User: The target is the UPF0122 protein AXF17_08680, from Eubacteriales.

Target sequence: MKENINNVEYTSLMYDFYGSLLDDNKREIMDLYHEDNLSLTEIAEELGLSRQGVHYVLKKAEGSLEKYEAALGLVAEWKSNNVLISEADNLLESMSSVDDVEELREALSKMNKFMHKALDL

Starting binder sequence: DESEKKVKKLAKLAKKIAKILDSDINEETLKKAKKLFKKLFKVAQKFLDIIDDGGDDDIVEKIIKHVKQFAKIIIKYLEKRFKVRVKKKLGL

This is the structural model for those sequences.
């Protein structure tokens, strides 16, 4: 796993998929931090908590999200699917310039290889 | 003629796939779309065999036009498939 899609970006992706699985307390603090971009101090003021208490809840929420990703892998699947979509976009771009039989043959050969990869044929 | 019938078959298959992808999507309809992609590609491959035997430029141009549509509907298929996989894994 490459953690340097920065921690905030990676955690935000996990939250997008798994946020509904978190309890209300964790979800409230995660919304303020990741959706509303509040600092730990601002969240603490908003909720009447200590900054350390907010940090503790954020760390527990992140741990829960990591467990969900380990079990379900939706962030990893999202990334893999985006790679396939990018390959399909590249095929579309190359097909827009196809003008003769040899180019068509090459385009269909590339499409066949892509379809086997993308559709597990 | 036979070539024109095959061009019409390409168009019909692509249209069927697009209609499925625009409707309510689930695992059953995705399997149907996948089967139609297999048929679509088999028809396209038979055109290459015909072209190797001396197809004219007019038929080639029609095939190129329809093949350009394949990538667009594949992109939509991949997007829809991912959404179905998310719902299945989260139990939604």
């Amino acid at each position: 796993m490459k953690e340097n899609i920065n921690n905030v970006e990676y955690t935000s992706l996990m939250y997008d998929f798994y946020g509904s699985l978190l309890d209300d307390n964790k979800r409230e603090i995660m919304d303020l931090y990741h959706e509303d971009n509040l600092s730990l101090t601002e969240i603490a003021e908003e909720l009447g908590l200590s900054r350390q208490g907010v940090h503790y809840v954020l760390k527990k929420a992140e741990g829960s999200l990591e467990k969900y990703e380990a079990a379900l892998g939706l962030v990893a699947e999202w990334k893999s699917n985006n790679v396939l979509i990018s390959e399909a976009d590249n095929l579309l771009e190359s097909m827009s310039s196809v003008d003769d039989v040899e180019e068509l043959r090459e385009a269909l050969s590339k499409m066949n290889k892509f379809m086997h990869k993308a559709l597990d044929l | 003629d036979e070539s024109e019938k095959k061009v019409k078959k390409l168009a019909k298959l692509a249209k069927k796939i697009a209609k499925i992808l625009d409707s309510d999507i689930n695992e059953e309809t995705l399997k149907k779309a996948k089967k139609l992609f297999k048929k679509l590609f088999k028809v396209a491959q038979k055109f290459l065999d015909i072209i190797d035997d001396g197809g004219d430029d007019d038929i080639v141009e029609k095939i190129i036009k329809h093949v350009k549509q394949f990538a667009k509907i594949i992109i939509k298929y991949l997007e829809k498939r991912f959404k179905v996989r998310v719902k299945k894994k989260l139990g939604l």

Expert: Every structure and outcome here is computed by structure prediction, and none comes from a binding measurement.

User: With the starting binder as the reference, what does L to F at position 90 do?

Expert: Predicted affinity falls sharply. Binder L90, on helix 3, rests against target Y18 and L74. The ring keeps those partners and reaches target L21 and L72, while binder I74 loses target M115. The extra bulk may shift the helix, so touching more residues need not mean a better fit.

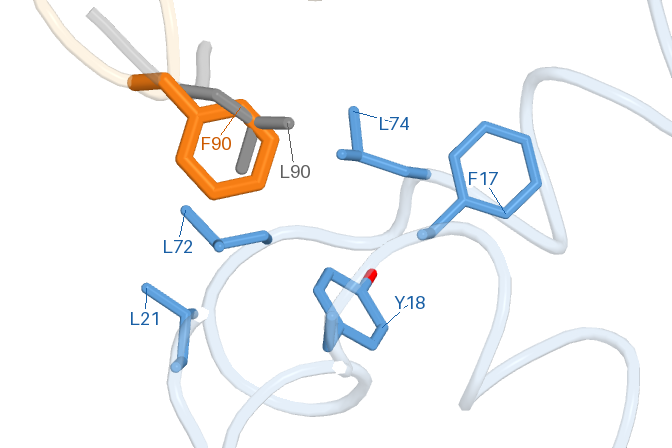
L to F at position 90, with the old side chain gray, the new one orange and target F17, Y18, L21, L72 and L74 blue. The close-ups each come from a single predicted structure, whose polar contacts are dashed; only those that persist from model to model count as bonds in the text.

User: What about R to W at position 81 with V to L at position 86?

Expert: This mutant is predicted to bind much worse. Binder R81 hydrogen-bonds to the backbone of target A118, whereas tryptophan only grazes target N81. Leucine at 86 keeps target L74 but loses F17, and binder L78 gives up its backbone hydrogen bond to target N81. Either swap could be responsible.

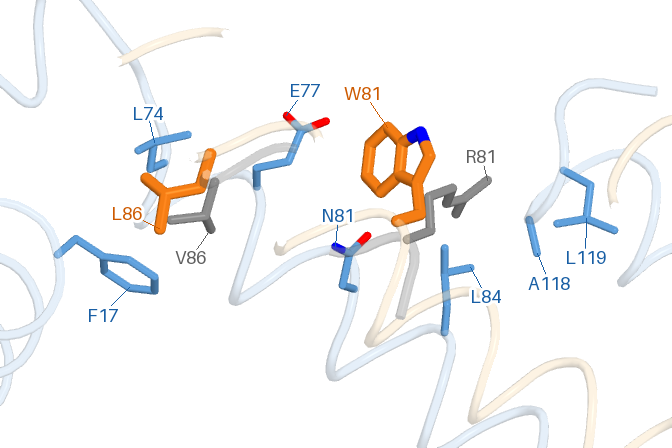
R to W at position 81 and V to L at position 86, with target F17, L74, N81 and A118.

User: And I to W at both positions 64 and 75?

Expert: The pair is predicted to diminish binding. Position 64 trades target L104 for M95 and S96, while 75 adds target D89 and a hydrogen bond to the I85 backbone. Between them, binder V67 and K68 lose target M95, and K72 loses target L92. The bulky rings may hold the middle of helix 3 away.

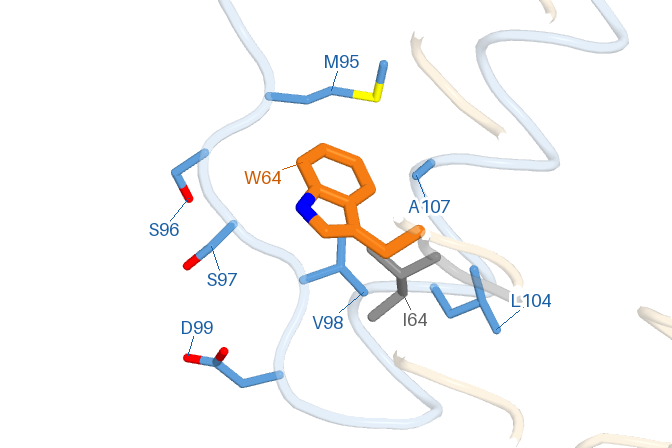
I to W at position 64, with target M95, S96, V98 and L104.

User: How does D to A at position 52 fare with L to Y at position 78?

Expert: Predicted affinity drops steeply. Alanine cannot make the salt bridge from binder D52, on helix 2, to target R105. Tyrosine keeps the leucine's contacts with target N81, L84 and I85 and hydrogen-bonds to the A118 backbone, but binder R81 loses its own bond there. Both losses could matter.

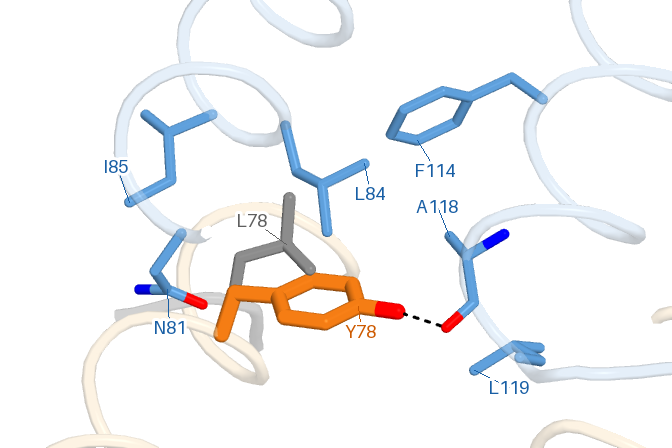
L to Y at position 78, with target N81, L84, I85 and A118.

User: Suppose the swaps are L to V at position 78 and F to K at position 82.

Expert: The binder is predicted to bind far worse, and its placement is too uncertain to read new contacts. In the reference, L78 lies against target L84 and I85, and F82 against target F17, E77 and W78. Shortening one and charging the other plausibly weakens this largely hydrophobic patch.

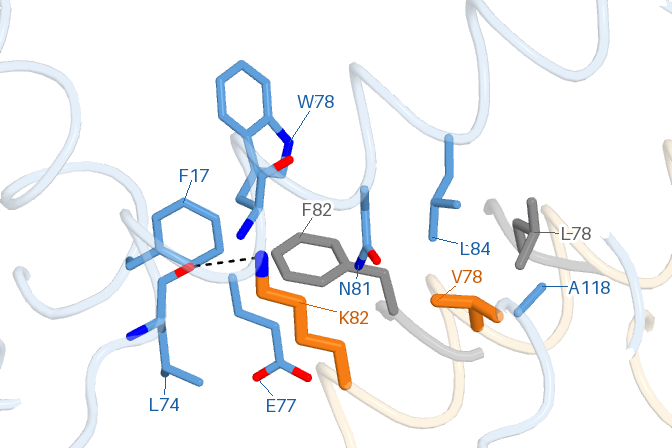
L to V at position 78 and F to K at position 82, with target F17, E77, W78 and L84.

User: What does I to L at position 75 do alone?

Expert: It is predicted to diminish binding. Leucine touches target I85 and A88, as isoleucine does, and adds D89. These contacts don't explain the decline, though isoleucine's branching near the backbone may suit the spot better.

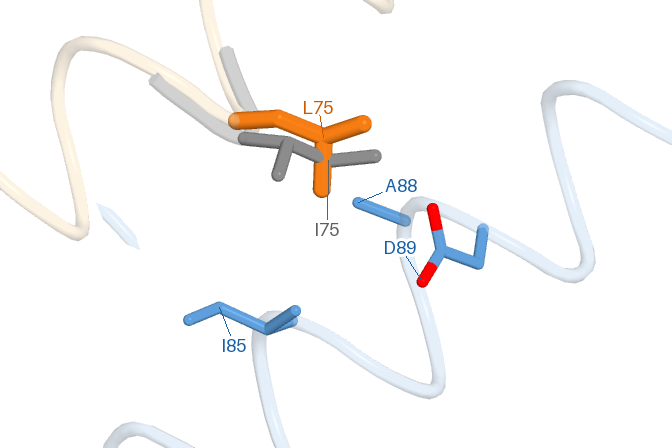
I to L at position 75, with target I85, A88 and D89.

User: And R to Q at position 81?

Expert: Predicted affinity falls a long way. The hydrogen bond to the target A118 backbone disappears, and glutamine finds no lasting partner. Binder F70 and I74 also shift their contacts. Since this swap stands alone, it suggests that arginine's reach or charge matters near the end of the target's last helix.

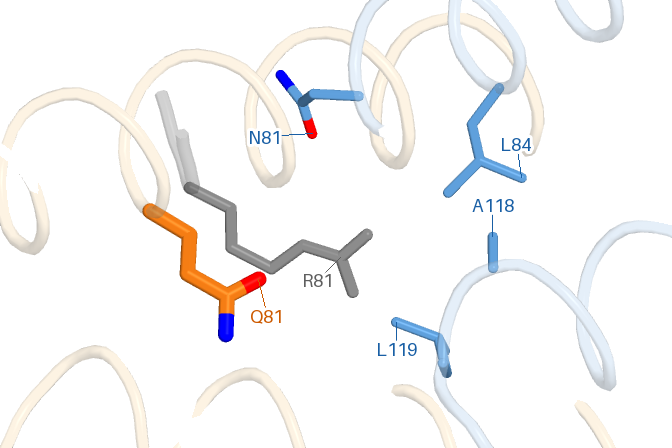
R to Q at position 81, with target N81, L84, A118 and L119.

User: What happens with L to F at position 78 and R to P at position 85?

Expert: This mutant is predicted to bind much worse, with no reliable placement on the target. Binder R85 only brushes target E77, but proline lacks the backbone NH that a helix needs and may distort helix 3. The ring could also crowd target L84 and I85, where L78 sits.

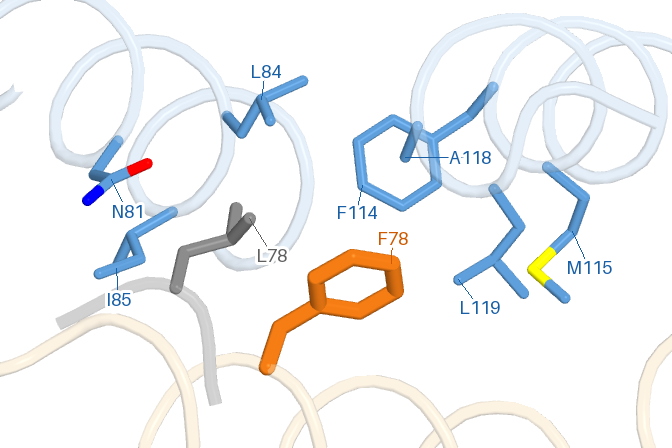
L to F at position 78, with target N81, L84, I85 and A118.

User: How about F to T at position 37 with K to V at position 68?

Expert: Together they are predicted to diminish binding. Threonine, on helix 2, keeps target L119 and adds M115, while valine keeps target M95 and adds L92. Binder K38 loses target L121. The contacts give no clear cause, although threonine offers much less nonpolar surface than phenylalanine.

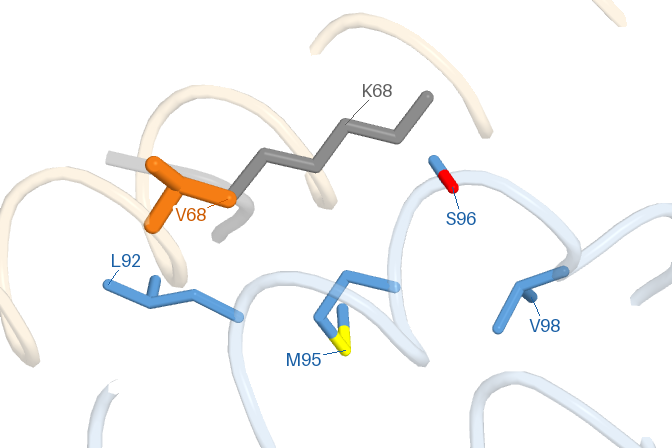
K to V at position 68, with target L92, M95, S96 and V98.

User: Does K to R at position 72 change anything?

Expert: Predicted affinity stays about level, so the reference keeps its lysine. Both side chains lean on target L92, probably through the hydrocarbon stem that each has.

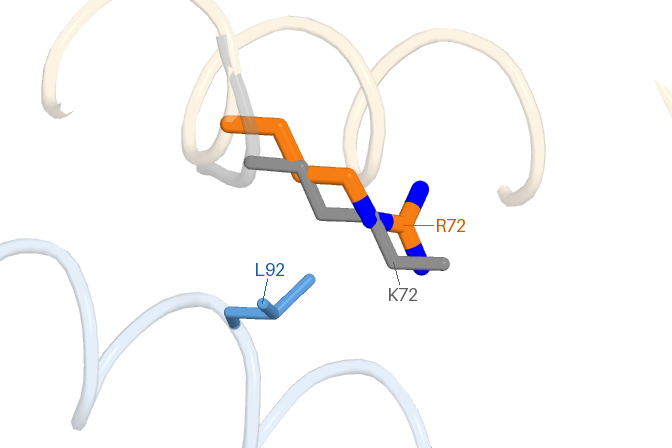
K to R at position 72, with target L92.

User: What about V to A at position 67 with R to Y at position 81?

Expert: The mutant is predicted to bind worse. Alanine still meets target M95 but no longer reaches L108. Tyrosine loses the arginine's bond to target A118 and settles on nothing else. A new hydrogen bond from binder K68 to target S96 apparently does not compensate.

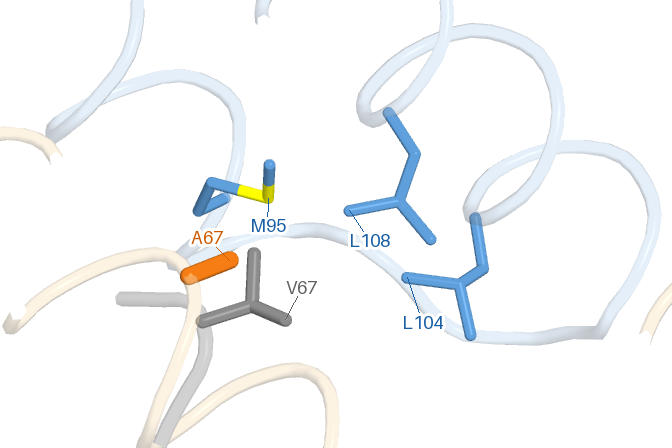
V to A at position 67, with target M95, L104 and L108.

User: And I to V at position 64?

Expert: This swap is predicted to boost binding, and the mutant becomes the reference. Valine keeps target V98 and exchanges L104 for M95. Nearby, binder V60 reaches target D100 and binder K68 hydrogen-bonds to target S96. Trimming a methyl group may let helix 3 settle differently beside the target loop around V98.

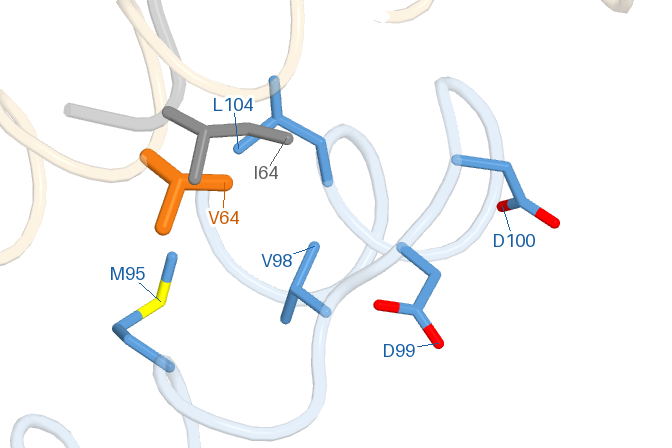
I to V at position 64, with target M95, V98, D100 and L104.

User: On that reference, what do I to L at position 74 and L to M at position 78 do?

Expert: Predicted affinity falls sharply. Binder I74 only skims the target's last helix, whereas leucine presses against F114, M115, A118 and L119. Methionine also reaches target F114 and A118, but the backbone hydrogen bond to target N81 goes, as do some helix 2 contacts. The added packing may come at the cost of the overall seating.

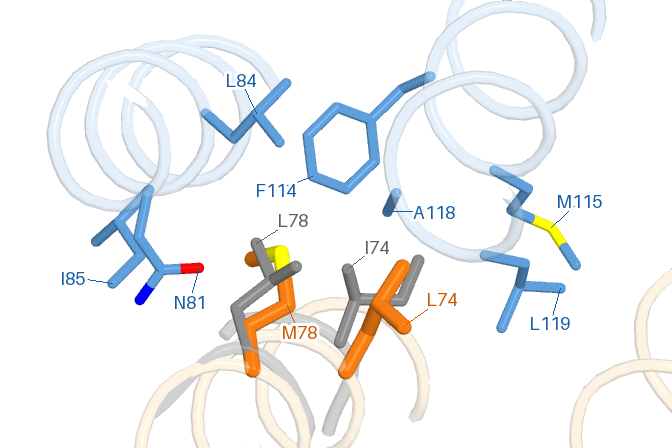
I to L at position 74 and L to M at position 78, with target N81, F114, M115, A118 and L119.

User: What about D to E at position 53?

Expert: The mutant is predicted to bind about as well, and it is not carried forward. Neither acid, on helix 2, makes persistent contact with the target, so the extra length probably has little to act on.

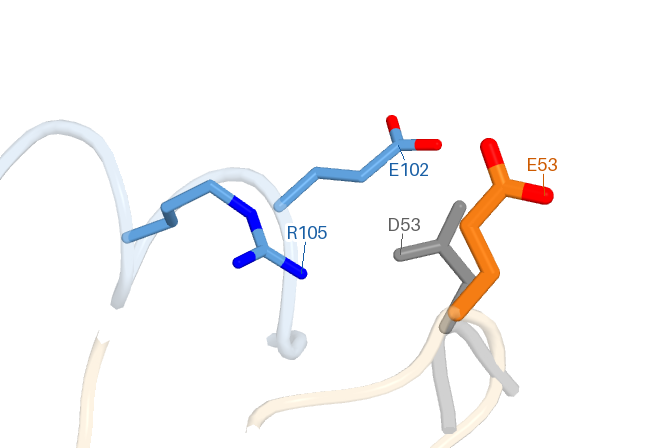
D to E at position 53, with target E102 and R105.

User: And I to E at position 75 with L to V at position 78?

Expert: This combination is predicted to diminish binding. Glutamate puts a negative charge close to target D89, where the reference has a neutral isoleucine, so repulsion is likely. Valine keeps target L84 but loses I85 and the backbone hydrogen bond to N81. Their separate costs are unknown.

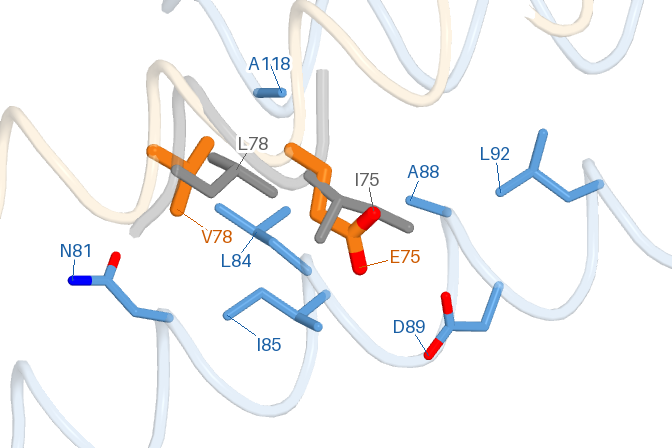
I to E at position 75 and L to V at position 78, with target N81, L84, I85 and D89.

User: What comes of F to R at position 41 with A to L at position 71?

Expert: Predicted affinity rises, making this mutant the reference. Binder F41, on helix 2, lies against target M111, N112 and M115. Arginine gives up M111 but extends to H116 and L121, hydrogen-bonding to N112 and the L121 backbone. Leucine at 71 keeps target L92 and M111 and adds L91. Each seems to match its surroundings, partly polar at 41 and hydrophobic at 71, but neither can be credited alone.

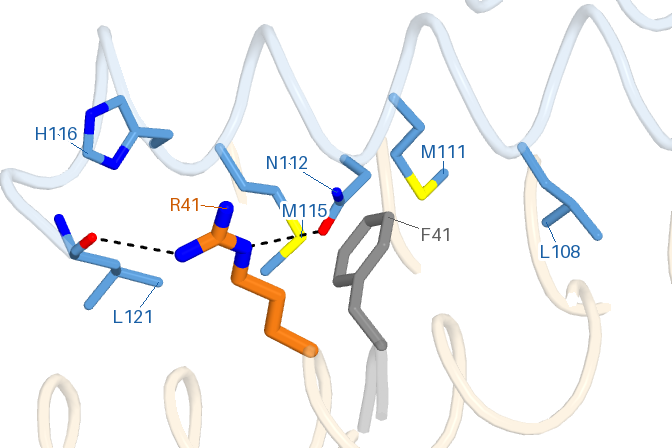
F to R at position 41, with target M111, N112, M115, H116 and L121.

User: From there, how do V to T at position 64 and I to T at position 74 fare?

Expert: Predicted affinity is essentially unchanged, and the reference stands. Threonine at 64 holds target M95 but lets go of V98, while position 74 moves from target M115 to L119. Threonine branches like the residues it replaces, which may explain the tolerance.

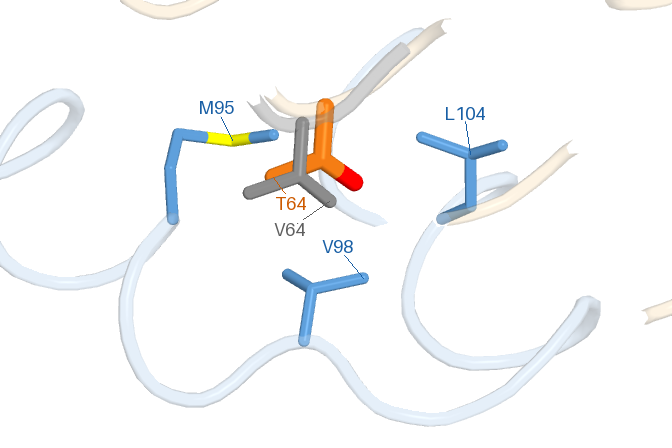
V to T at position 64, with target M95, V98 and L104.

User: And V to Y at position 64?

Expert: It is predicted to bind much like the reference, so valine stays. Tyrosine keeps target M95 and V98, spreads to S96, S97, L104 and A107, and hydrogen-bonds to the S96 backbone. Meanwhile, binder K34 and R41 lose their packing against target L121, perhaps offsetting that. There appears to be room for a ring here.

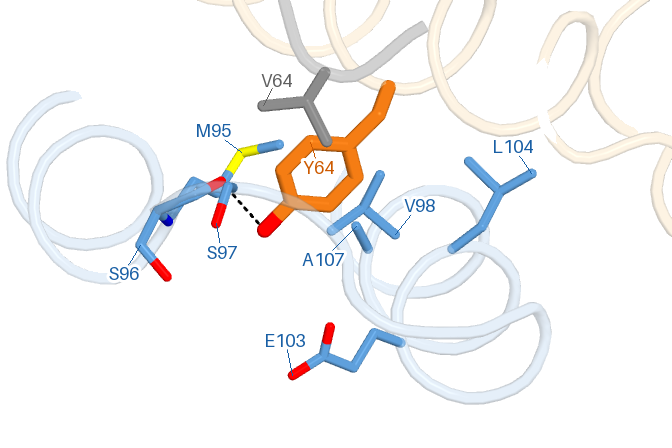
V to Y at position 64, with target M95, S96, S97, V98, L104 and A107.

User: What about F to V at position 47 with V to T at position 64?

Expert: Predicted affinity holds roughly steady, and neither swap is kept. Binder F47, on helix 2, only grazes target L108, so valine's lack of contact probably costs little. Threonine again keeps target M95 without V98, and binder K68 loses its hydrogen bond to target S96.

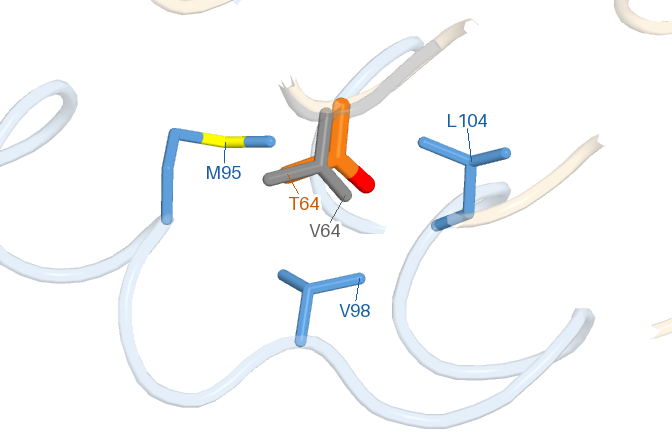
V to T at position 64, with target M95, V98 and L104.

User: Which design comes out best overall?

Expert: The one carrying I to V at position 64, F to R at position 41 and A to L at position 71. It is predicted to bind better than the starting binder, and its interface is modelled with confidence.

Final sequence: DESEKKVKKLAKLAKKIAKILDSDINEETLKKAKKLFKKLRKVAQKFLDIIDDGGDDDIVEKIVKHVKQFLKIIIKYLEKRFKVRVKKKLGL

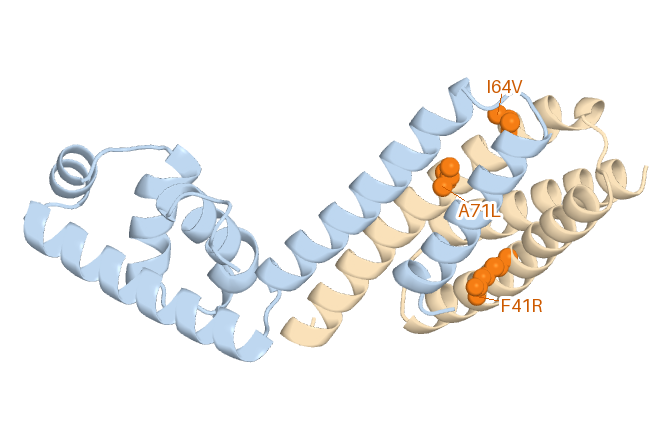
The whole final complex, with the target pale blue, the binder pale orange and side chains that differ from the start as orange spheres.

User: So what does this target want from a binder?

Expert: The predictions favor a long hydrophobic face on helix 3, flanked by polar contacts. Binder V64, V67 and L71 cover the target surface formed by L91, L92, M95, V98 and M111. Further along, I75 and L78 meet the target helix spanning N81 to D89, while F82, V86 and L90 cover target F17, Y18, L74 and W78. Shape seems to matter, since leucine at 75 and phenylalanine at 90 each lower predicted affinity alone. Every mutant replacing L78 also loses ground, though always with a second swap.

Among polar residues, the clearest preference is arginine at 81, which in the final design bonds to the target A118 backbone and pairs with target D120. On helix 2, the predictions favor R41 reaching target N112 and L121, tested only alongside L71. They also support keeping D52 opposite target R105, beside the hydrophobic binder L48 and I51, although its swap is never isolated.

Positions 47, 53 and 72 tolerate the swaps tried, and 64 accepts threonine or tyrosine in place of valine. The predictions argue against an acid facing target D89, proline within helix 3, and extra bulk that gains local contacts while displacing others.